# Changes to a minibinder against an Hpt domain-containing protein

The target was an Hpt domain-containing protein from an unclassified Roseinatronobacter.

Target sequence, possibly one domain of the protein: MTSEVLDHETLAALLEAGGIEIAAALAEQLTNDFTRIHDSADAQISRLDLGEKPDFKAIHMIAHEMKGLALTIGAHKLADVSLRAEVLARDKDGEALASHLPEFTALCDRVRDALEQSIESLIT

Starting binder sequence: MSESSSEAAELFRLILFLYKTMGLSKEAMEIYVKALEISLDTYEKDNDFGIDYSEERDMLDEMKELVEKA

This is the structural model for those sequences.
Amino acid sequence: MTSEVLDHETLAALLEAGGIEIAAALAEQLTNDFTRIHDSADAQISRLDLGEKPDFKAIHMIAHEMKGLALTIGAHKLADVSLRAEVLARDKDGEALASHLPEFTALCDRVRDALEQSIESLIT
Amino acid sequence: MSESSSEAAELFRLILFLYKTMGLSKEAMEIYVKALEISLDTYEKDNDFGIDYSEERDMLDEMKELVEKA
Repeated sequence: MTSEVLDHETLAALLEAGGIEIAAALAEQLTNDFTRIHDSADAQISRLDLGEKPDFKAIHMIAHEMKGLALTIGAHKLADVSLRAEVLARDKDGEALASHLPEFTALCDRVRDALEQSIESLIT
Repeated sequence: MSESSSEAAELFRLILFLYKTMGLSKEAMEIYVKALEISLDTYEKDNDFGIDYSEERDMLDEMKELVEKA
């Protein structure tokens, strides 16, 4: 279930390396980082749904940082989707972004769910 | 200070803080350094908007020195 969007071995290596107390702190920080980025992307989608002009700089920065974060934890599909969003924002392709951003946020949700499940399984 | 206070900076600060206060093993720290370097290399590459990652690079370099010393 979690392995399609998240490399379970990569994440487990990170969470298990320092013991349970460090795993909890790391898990909390990762969850906060993903939530903040997800909420920022969701806000951009809402602006597009209302017919507002895309904020290409904001979308580029959101995608840029998600790409790196996704690679850190082995979320390779999310990293690929983030790279595409980054390129579309750089090229100011608003129509392609409007089509792509829902896929980006949906995949971020799936990765966050997989992260939470992996963390819960490690600390319970 | 940096206008690009990124989400990644907080993770770097956390790992360095935990190393200094809880004495992470060399093996654990090597795993974290490897992961953080992947993200930092990614952040620095194609950085079209010029986000300043020098603090993250300084922290990672410090972590690498601490691991070598251990």

All structures and outcomes here came from computation, and none was measured.

## Leucine in place of Tyr32, serine in place of Lys45, tyrosine in place of Asp46

Tyr32, on the binder's second helix, lay against target Leu14, Ala17, Ile22 and Leu26 and hydrogen-bonded to the backbone of target Leu14 and Gly18. Binder Lys45 had no steady partner, and Asp46 only grazed the target. The variant was a large predicted loss. It could not be placed reliably on the target, perhaps for want of the tyrosine's ring and hydroxyl, though no change was isolated.

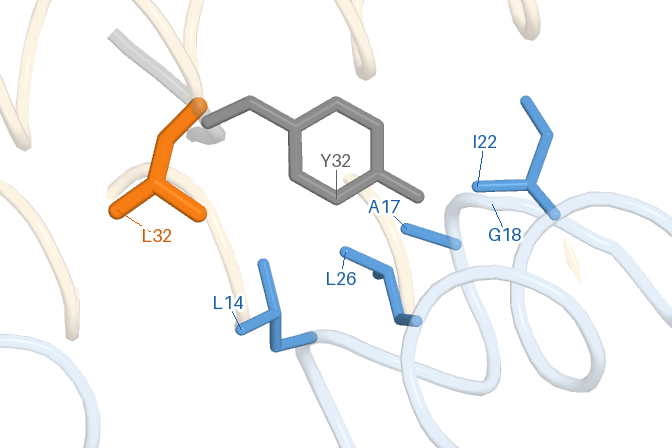
Leucine (orange) in place of binder Tyr32 (gray), with target Leu14, Ala17, Gly18, Ile22 and Leu26 in blue. Here and below, any dashes link polar atoms that lie close in one sampled model; the discussion ignores those that don't recur across predictions.

## Alanine in place of Ser6, glutamine in place of Leu24, phenylalanine in place of Ile51

Binder Ser6 brushed target Glu65, while the binder's loop residues Leu24 and Ile51 rested on target Ile22 and Met61, respectively. The calculation strongly disfavored this combination. No dependable arrangement emerged, possibly because two nonpolar contacts were disturbed at once.

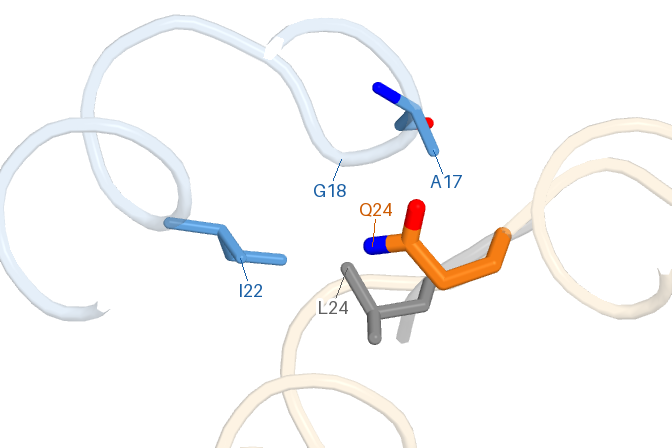
Glutamine in place of binder Leu24, near target Ala17, Gly18 and Ile22.

## Valine in place of Leu24, arginine in place of Ala28, tyrosine in place of Ile51

Binder Leu24, Ala28 and Ile51 touched target Ile22, Ala17 and Met61, respectively. A predicted loss followed. Tyr51 hydrogen-bonded to target His60 and the backbone of Lys57 and Met61, and Arg28 still met target Ala17. However, Val24 scarcely reached the target, and binder Ile31 and Ile38 left target Leu14 and Leu71. The lost nonpolar packing may have outweighed the new bonds.

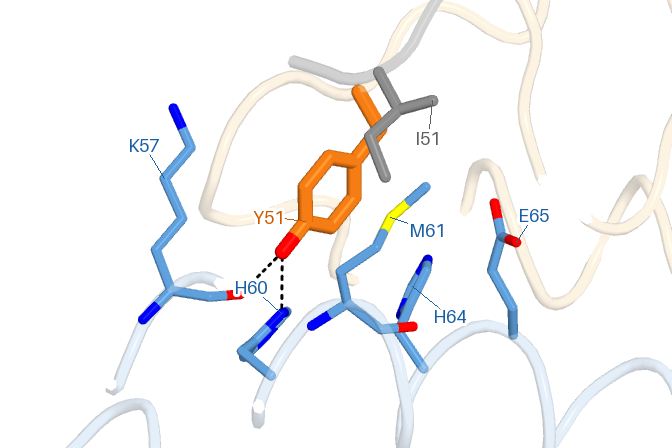
Tyrosine in place of binder Ile51, near target Lys57, His60, Met61 and His64.

## Lysine in place of Glu7, phenylalanine in place of Ile31, leucine in place of Lys45

Glu7, on the binder's first helix, formed a salt bridge with target Arg36 but sat near the like-charged Asp33. Binder Ile31 leaned on target Leu14 and Ala17, and Lys45 had no lasting contact. The result was a large predicted loss, with no trustworthy placement. Crowding by the ring at position 31 was one possible cause.

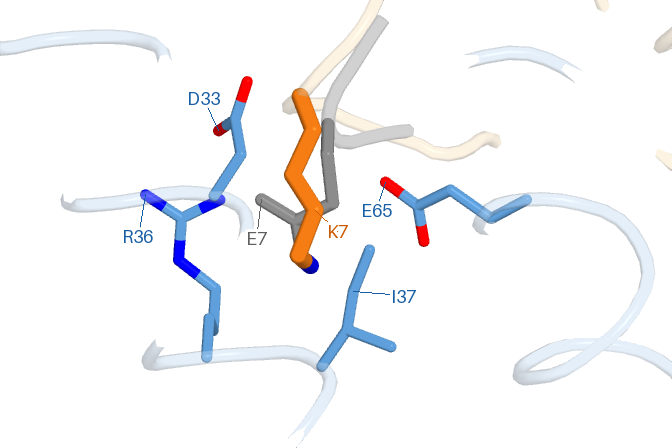
Lysine in place of binder Glu7, near target Asp33, Arg36 and Ile37.

## Asparagine in place of Glu7, phenylalanine in place of Leu18, histidine in place of Asn47

Binder Glu7 paired with target Arg36, Leu18 lay on target Ile22, and the loop residue Asn47 skimmed target His64. This set was heavily disfavored by the calculation. The complex was too uncertain to show which change was responsible.

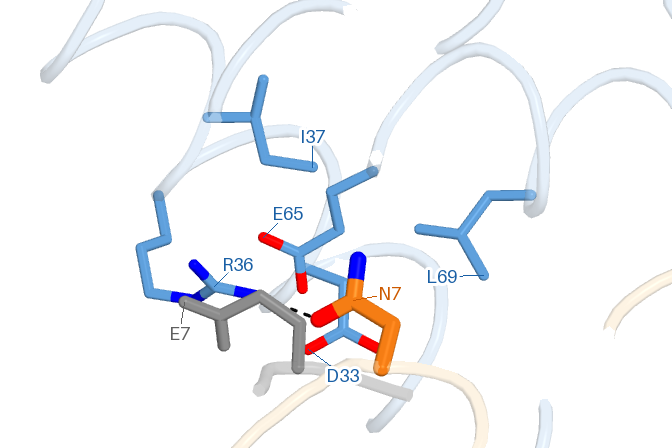
Asparagine in place of binder Glu7, near target Asp33, Arg36 and Ile37.

## Lysine in place of Met22

Met22, in the loop between the binder's helices, rested on target Ile22. The prediction hardly moved, and the change was not kept. Lys22 preserved that contact and added a salt bridge to target Glu21. Charge pairs exposed to water often contribute little, which might explain the tie.

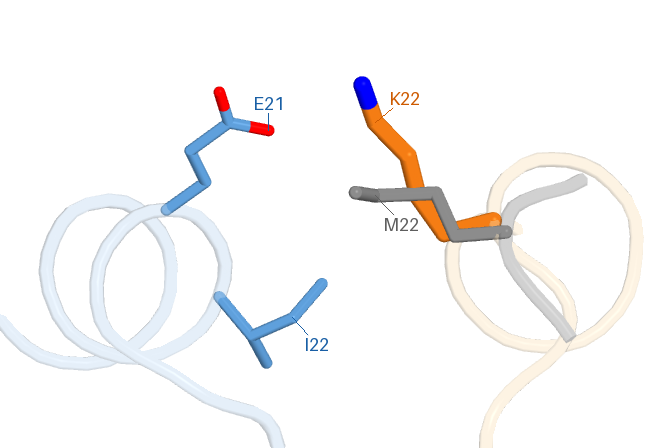
Lysine in place of binder Met22, beside target Glu21 and Ile22.

## Asparagine in place of Leu11, phenylalanine in place of Leu14, valine in place of Ala28

The binder's Leu11 and Leu14, on its first helix, together covered target Ala25, Leu26 and Gln29, while its Ala28 faced target Ala17. The predicted loss was large, and the binder found no convincing position. A polar group on the helix's nonpolar face, or extra bulk at the other two sites, may have spoiled the fit.

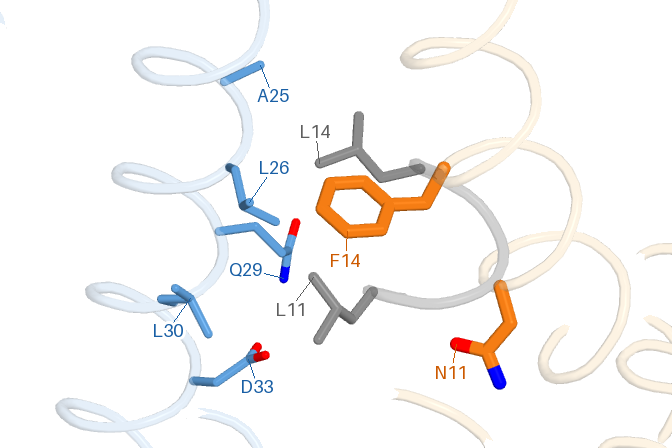
Phenylalanine and asparagine in place of binder Leu14 and Leu11, overlaid on the earlier pose near target Ala25, Leu26 and Gln29.

## Tryptophan in place of Tyr32, leucine in place of Ala35, glutamine in place of Asn47

Binder Tyr32 hydrogen-bonded to the target backbone, Ala35 lightly touched target Leu14 and Thr72, and Asn47 grazed target His64. The calculation disfavored the variant by a wide margin and gave no reliable complex. All three side chains grew, so crowding was plausible.

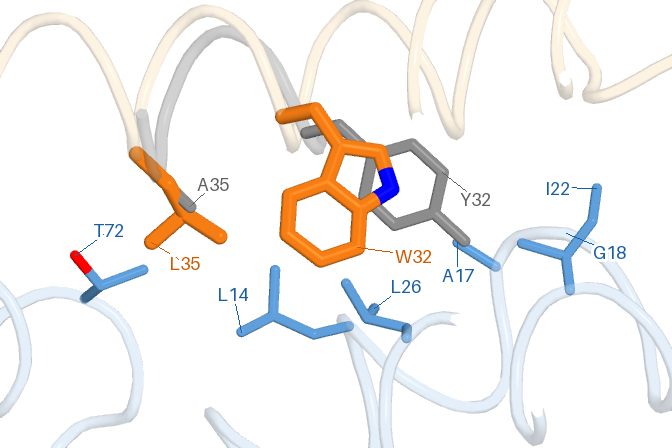
Tryptophan and leucine in place of binder Tyr32 and Ala35, overlaid on the earlier pose near target Leu14, Ala17 and Thr72.

## Lysine in place of Glu7, leucine in place of Ala28, threonine in place of Asp48

Binder Glu7 bridged to target Arg36, Ala28 sat against target Ala17, and Asp48 just reached target His60 and Arg90. Together the changes brought a large predicted loss. The new contacts could not be read with confidence, though leucine may have been too big for the space beside target Ala17.

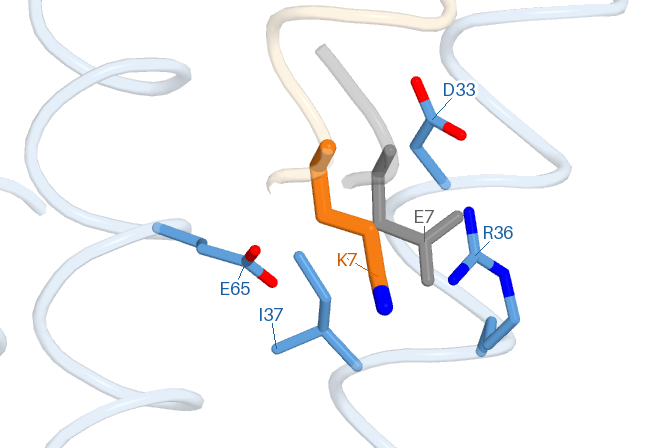
Lysine in place of binder Glu7, with target Asp33, Arg36 and Glu65.

## Arginine in place of Tyr32

The binder's Tyr32 lay among target Leu14, Ala17, Ile22 and Leu26. Replacing it alone was strongly disfavored by the calculation, which left the binder without a settled position. A flexible, charged side chain was probably a poor substitute for an aromatic ring in this nonpolar patch.

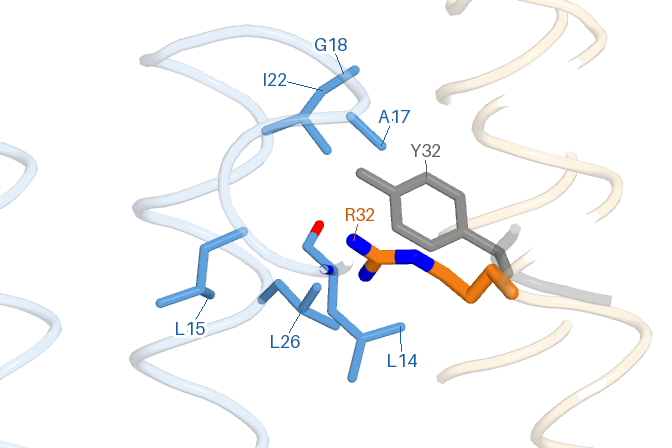
Arginine in place of binder Tyr32, overlaid on the earlier pose near target Leu14, Ala17, Ile22 and Leu26.

## Glutamate in place of Asn47

Asn47, in the loop after the binder's second helix, made only glancing contact with target His64. This single change caused a large predicted loss, and no credible complex resulted. So slight a contact did not explain the effect.

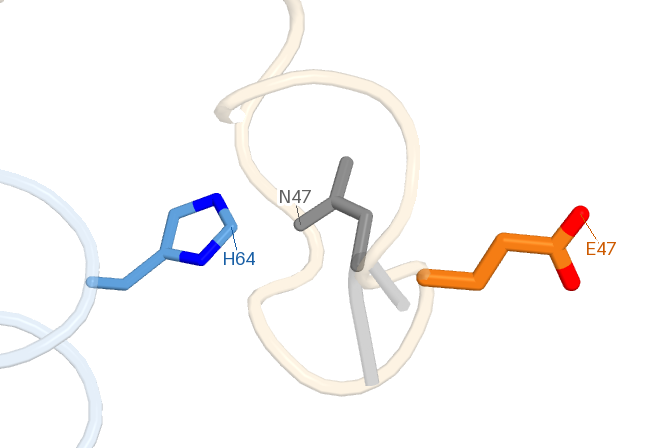
Glutamate in place of binder Asn47, beside target His64.

## Phenylalanine in place of Glu7, methionine in place of Ile15, leucine in place of Ser39

Binder Glu7 paired with target Arg36, Ile15 touched target Leu26, and Ser39 sat on target Gly68 while hydrogen-bonding to Thr72. The variant came out about level, and the starting sequence remained the best design so far. Phe7 lay against target Asp33, Met15 barely reached target Leu26, and Leu39 covered target Gly68 and Leu69. The salt bridge and the serine's hydrogen bond thus seemed replaceable.

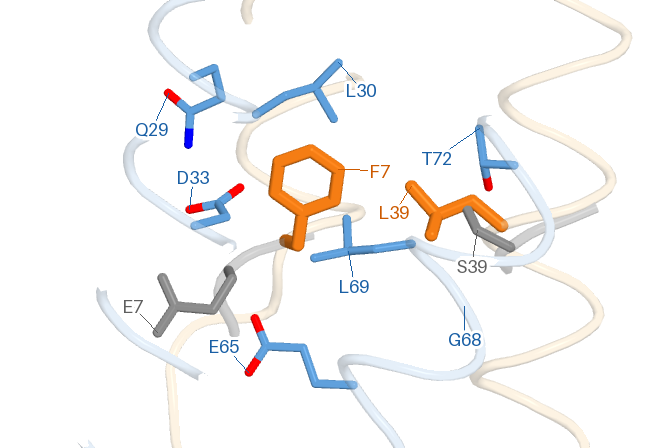
Phenylalanine and leucine in place of binder Glu7 and Ser39, with target Asp33, Gly68, Leu69 and Thr72.

## Phenylalanine in place of Leu18, glycine in place of Ser39, tyrosine in place of Phe49

Binder Leu18 contacted target Ile22, Ser39 met target Gly68 and Thr72, and the loop residue Phe49 lay on target Lys57 and His60. The outcome was a large predicted gain, and all three changes were carried forward. Phe18 now also reached target Ala25, and Tyr49 target Met61. Gly39 made little contact, but binder Leu11, Ile31 and Ala35 gained packing on target Leu30, Ala13 and Leu14, respectively. Wider aromatic coverage and a closer seating of the helices may both have helped.

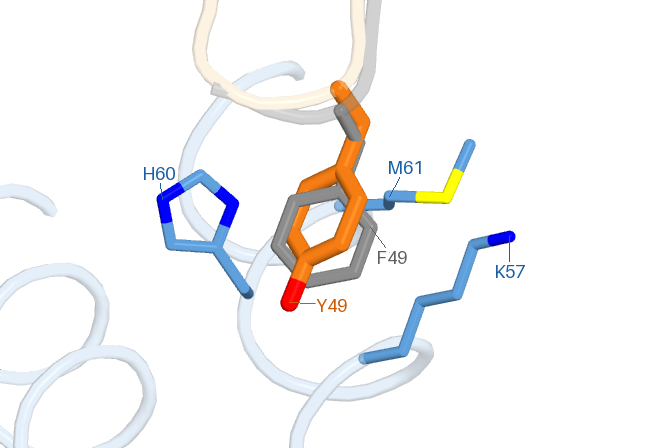
Tyrosine in place of binder Phe49, near target Lys57, His60 and Met61.

## Lysine in place of Glu7, lysine in place of Met22, serine in place of Thr42

In the best design so far, Glu7 still paired with target Arg36 close to Asp33, Met22 touched target Glu21, and Thr42 rested on target Lys67, Gly68 and Leu71. The calculation favored the variant, and its changes were kept. Lys7 lay along target Arg36, Lys22 formed a salt bridge with target Glu21, and Ser42 made only light contact. Better charge matching to the two target acids was a possible reason, although Lys22 alone had been neutral in the starting design.

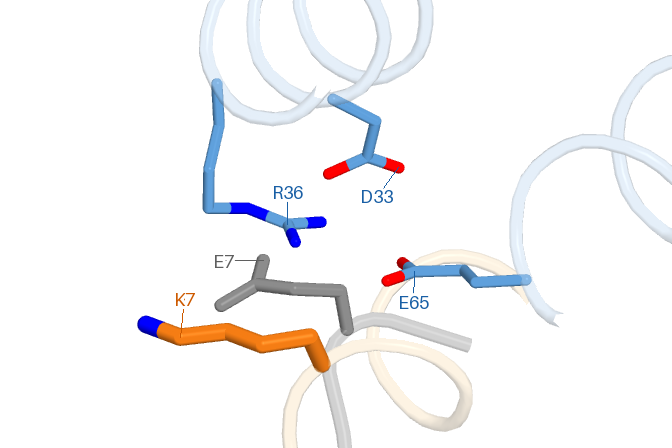
Lysine in place of binder Glu7, near target Asp33, Arg36 and Glu65.

## Isoleucine in place of Tyr19

Tyr19, on the binder's first helix, had no steady contact with the target. Its replacement gave a predicted gain and became part of the best design so far. Ile19 had no steady contact either. Nearby, binder Lys22 picked up target Ile22, and binder Leu14 shifted from target Ala25 and Leu26 to Gln29. These contacts offered no clear explanation, so the effect may have come from packing within the binder.

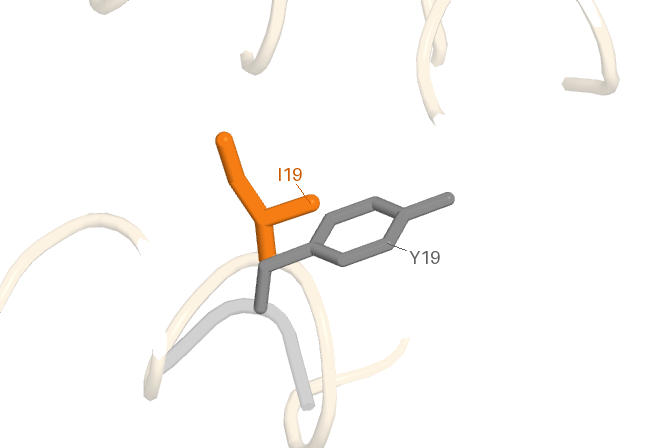
Isoleucine in place of binder Tyr19, with no target residue near enough to draw.

## Isoleucine in place of Tyr32, glutamine in place of Ala35, asparagine in place of Gly39

Binder Tyr32 touched target Leu14 and Ala17 and hydrogen-bonded to the backbone of Gly18. Binder Ala35 also met target Leu14, and Gly39 skimmed target Gly68 and Thr72. The variant was sharply disfavored by the calculation and could not be positioned reliably. Losing the ring while adding polar bulk probably disrupted this face of the second helix.

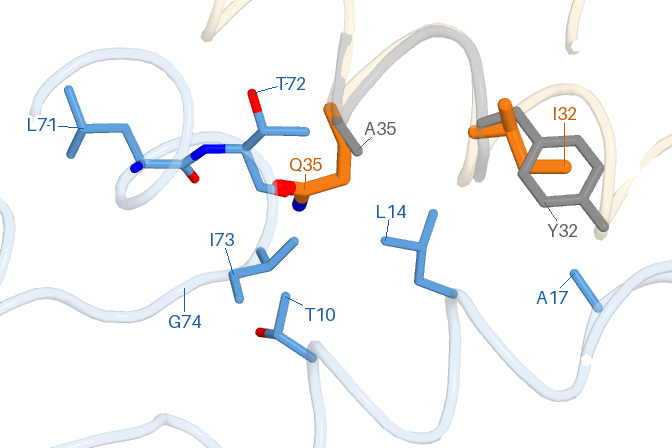
Isoleucine and glutamine in place of binder Tyr32 and Ala35, overlaid on the earlier pose near target Leu14, Ala17 and Thr72.

## Alanine in place of Glu10

Glu10, on the binder's first helix, sat near the like-charged target Asp33. The prediction was essentially unchanged, and the change was not adopted. Ala10 brushed target Gln29, and binder Leu14 regained target Ala25. Any repulsion from the glutamate had apparently cost little.

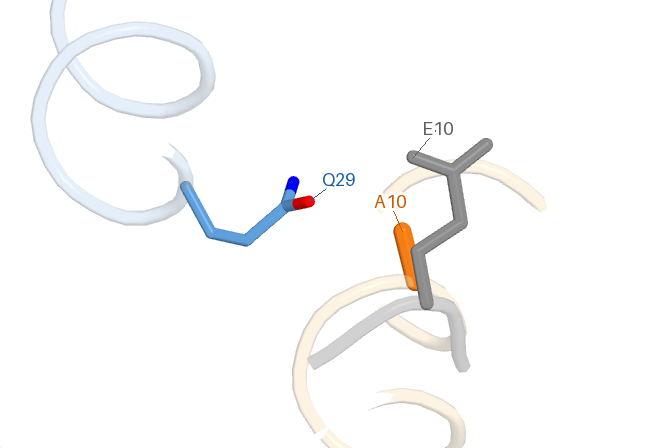
Alanine in place of binder Glu10, beside target Gln29.

## The final design and what the predictions favored

The best design overall, a large predicted gain over the start, carried Lys7, Phe18, Ile19, Lys22, Gly39, Ser42 and Tyr49.

Final binder sequence: MSESSSKAAELFRLILFFIKTKGLSKEAMEIYVKALEIGLDSYEKDNDYGIDYSEERDMLDEMKELVEKA

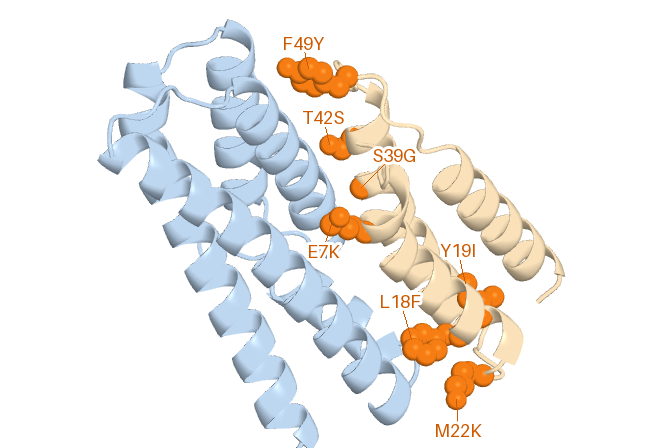
The final complex, with the target pale blue, the binder pale orange and the changed side chains as orange spheres.

The predictions favored a largely nonpolar face spanning both binder helices. On the first, Leu11, Leu14, Ile15 and an aromatic Phe18 covered the target helix from Ile22 to Leu30. On the second, Ala28, Ile31, Tyr32 and Ala35 gathered around target Leu14 and Ala17, while binder Ile38 met target Leu71 and binder Tyr43 hydrogen-bonded to the backbone of target Glu65 and Leu69. The binder's loop residues Asp48, Tyr49 and Ile51 engaged the patch of target Lys57, His60 and Met61.

Glycine at binder position 39 was favored together with Phe18 and Tyr49. So were lysines at 7 and 22, near target acids, together with Ser42. Only Ile19, outside the interface, gave a predicted gain on its own.

The calculation argued against replacing binder Tyr32 or Asn47: every variant that did so was a large predicted loss, including a single change at each. Enlarging binder Ala28 or Ala35 and replacing Leu24 were also disfavored, though only ever tested alongside other changes.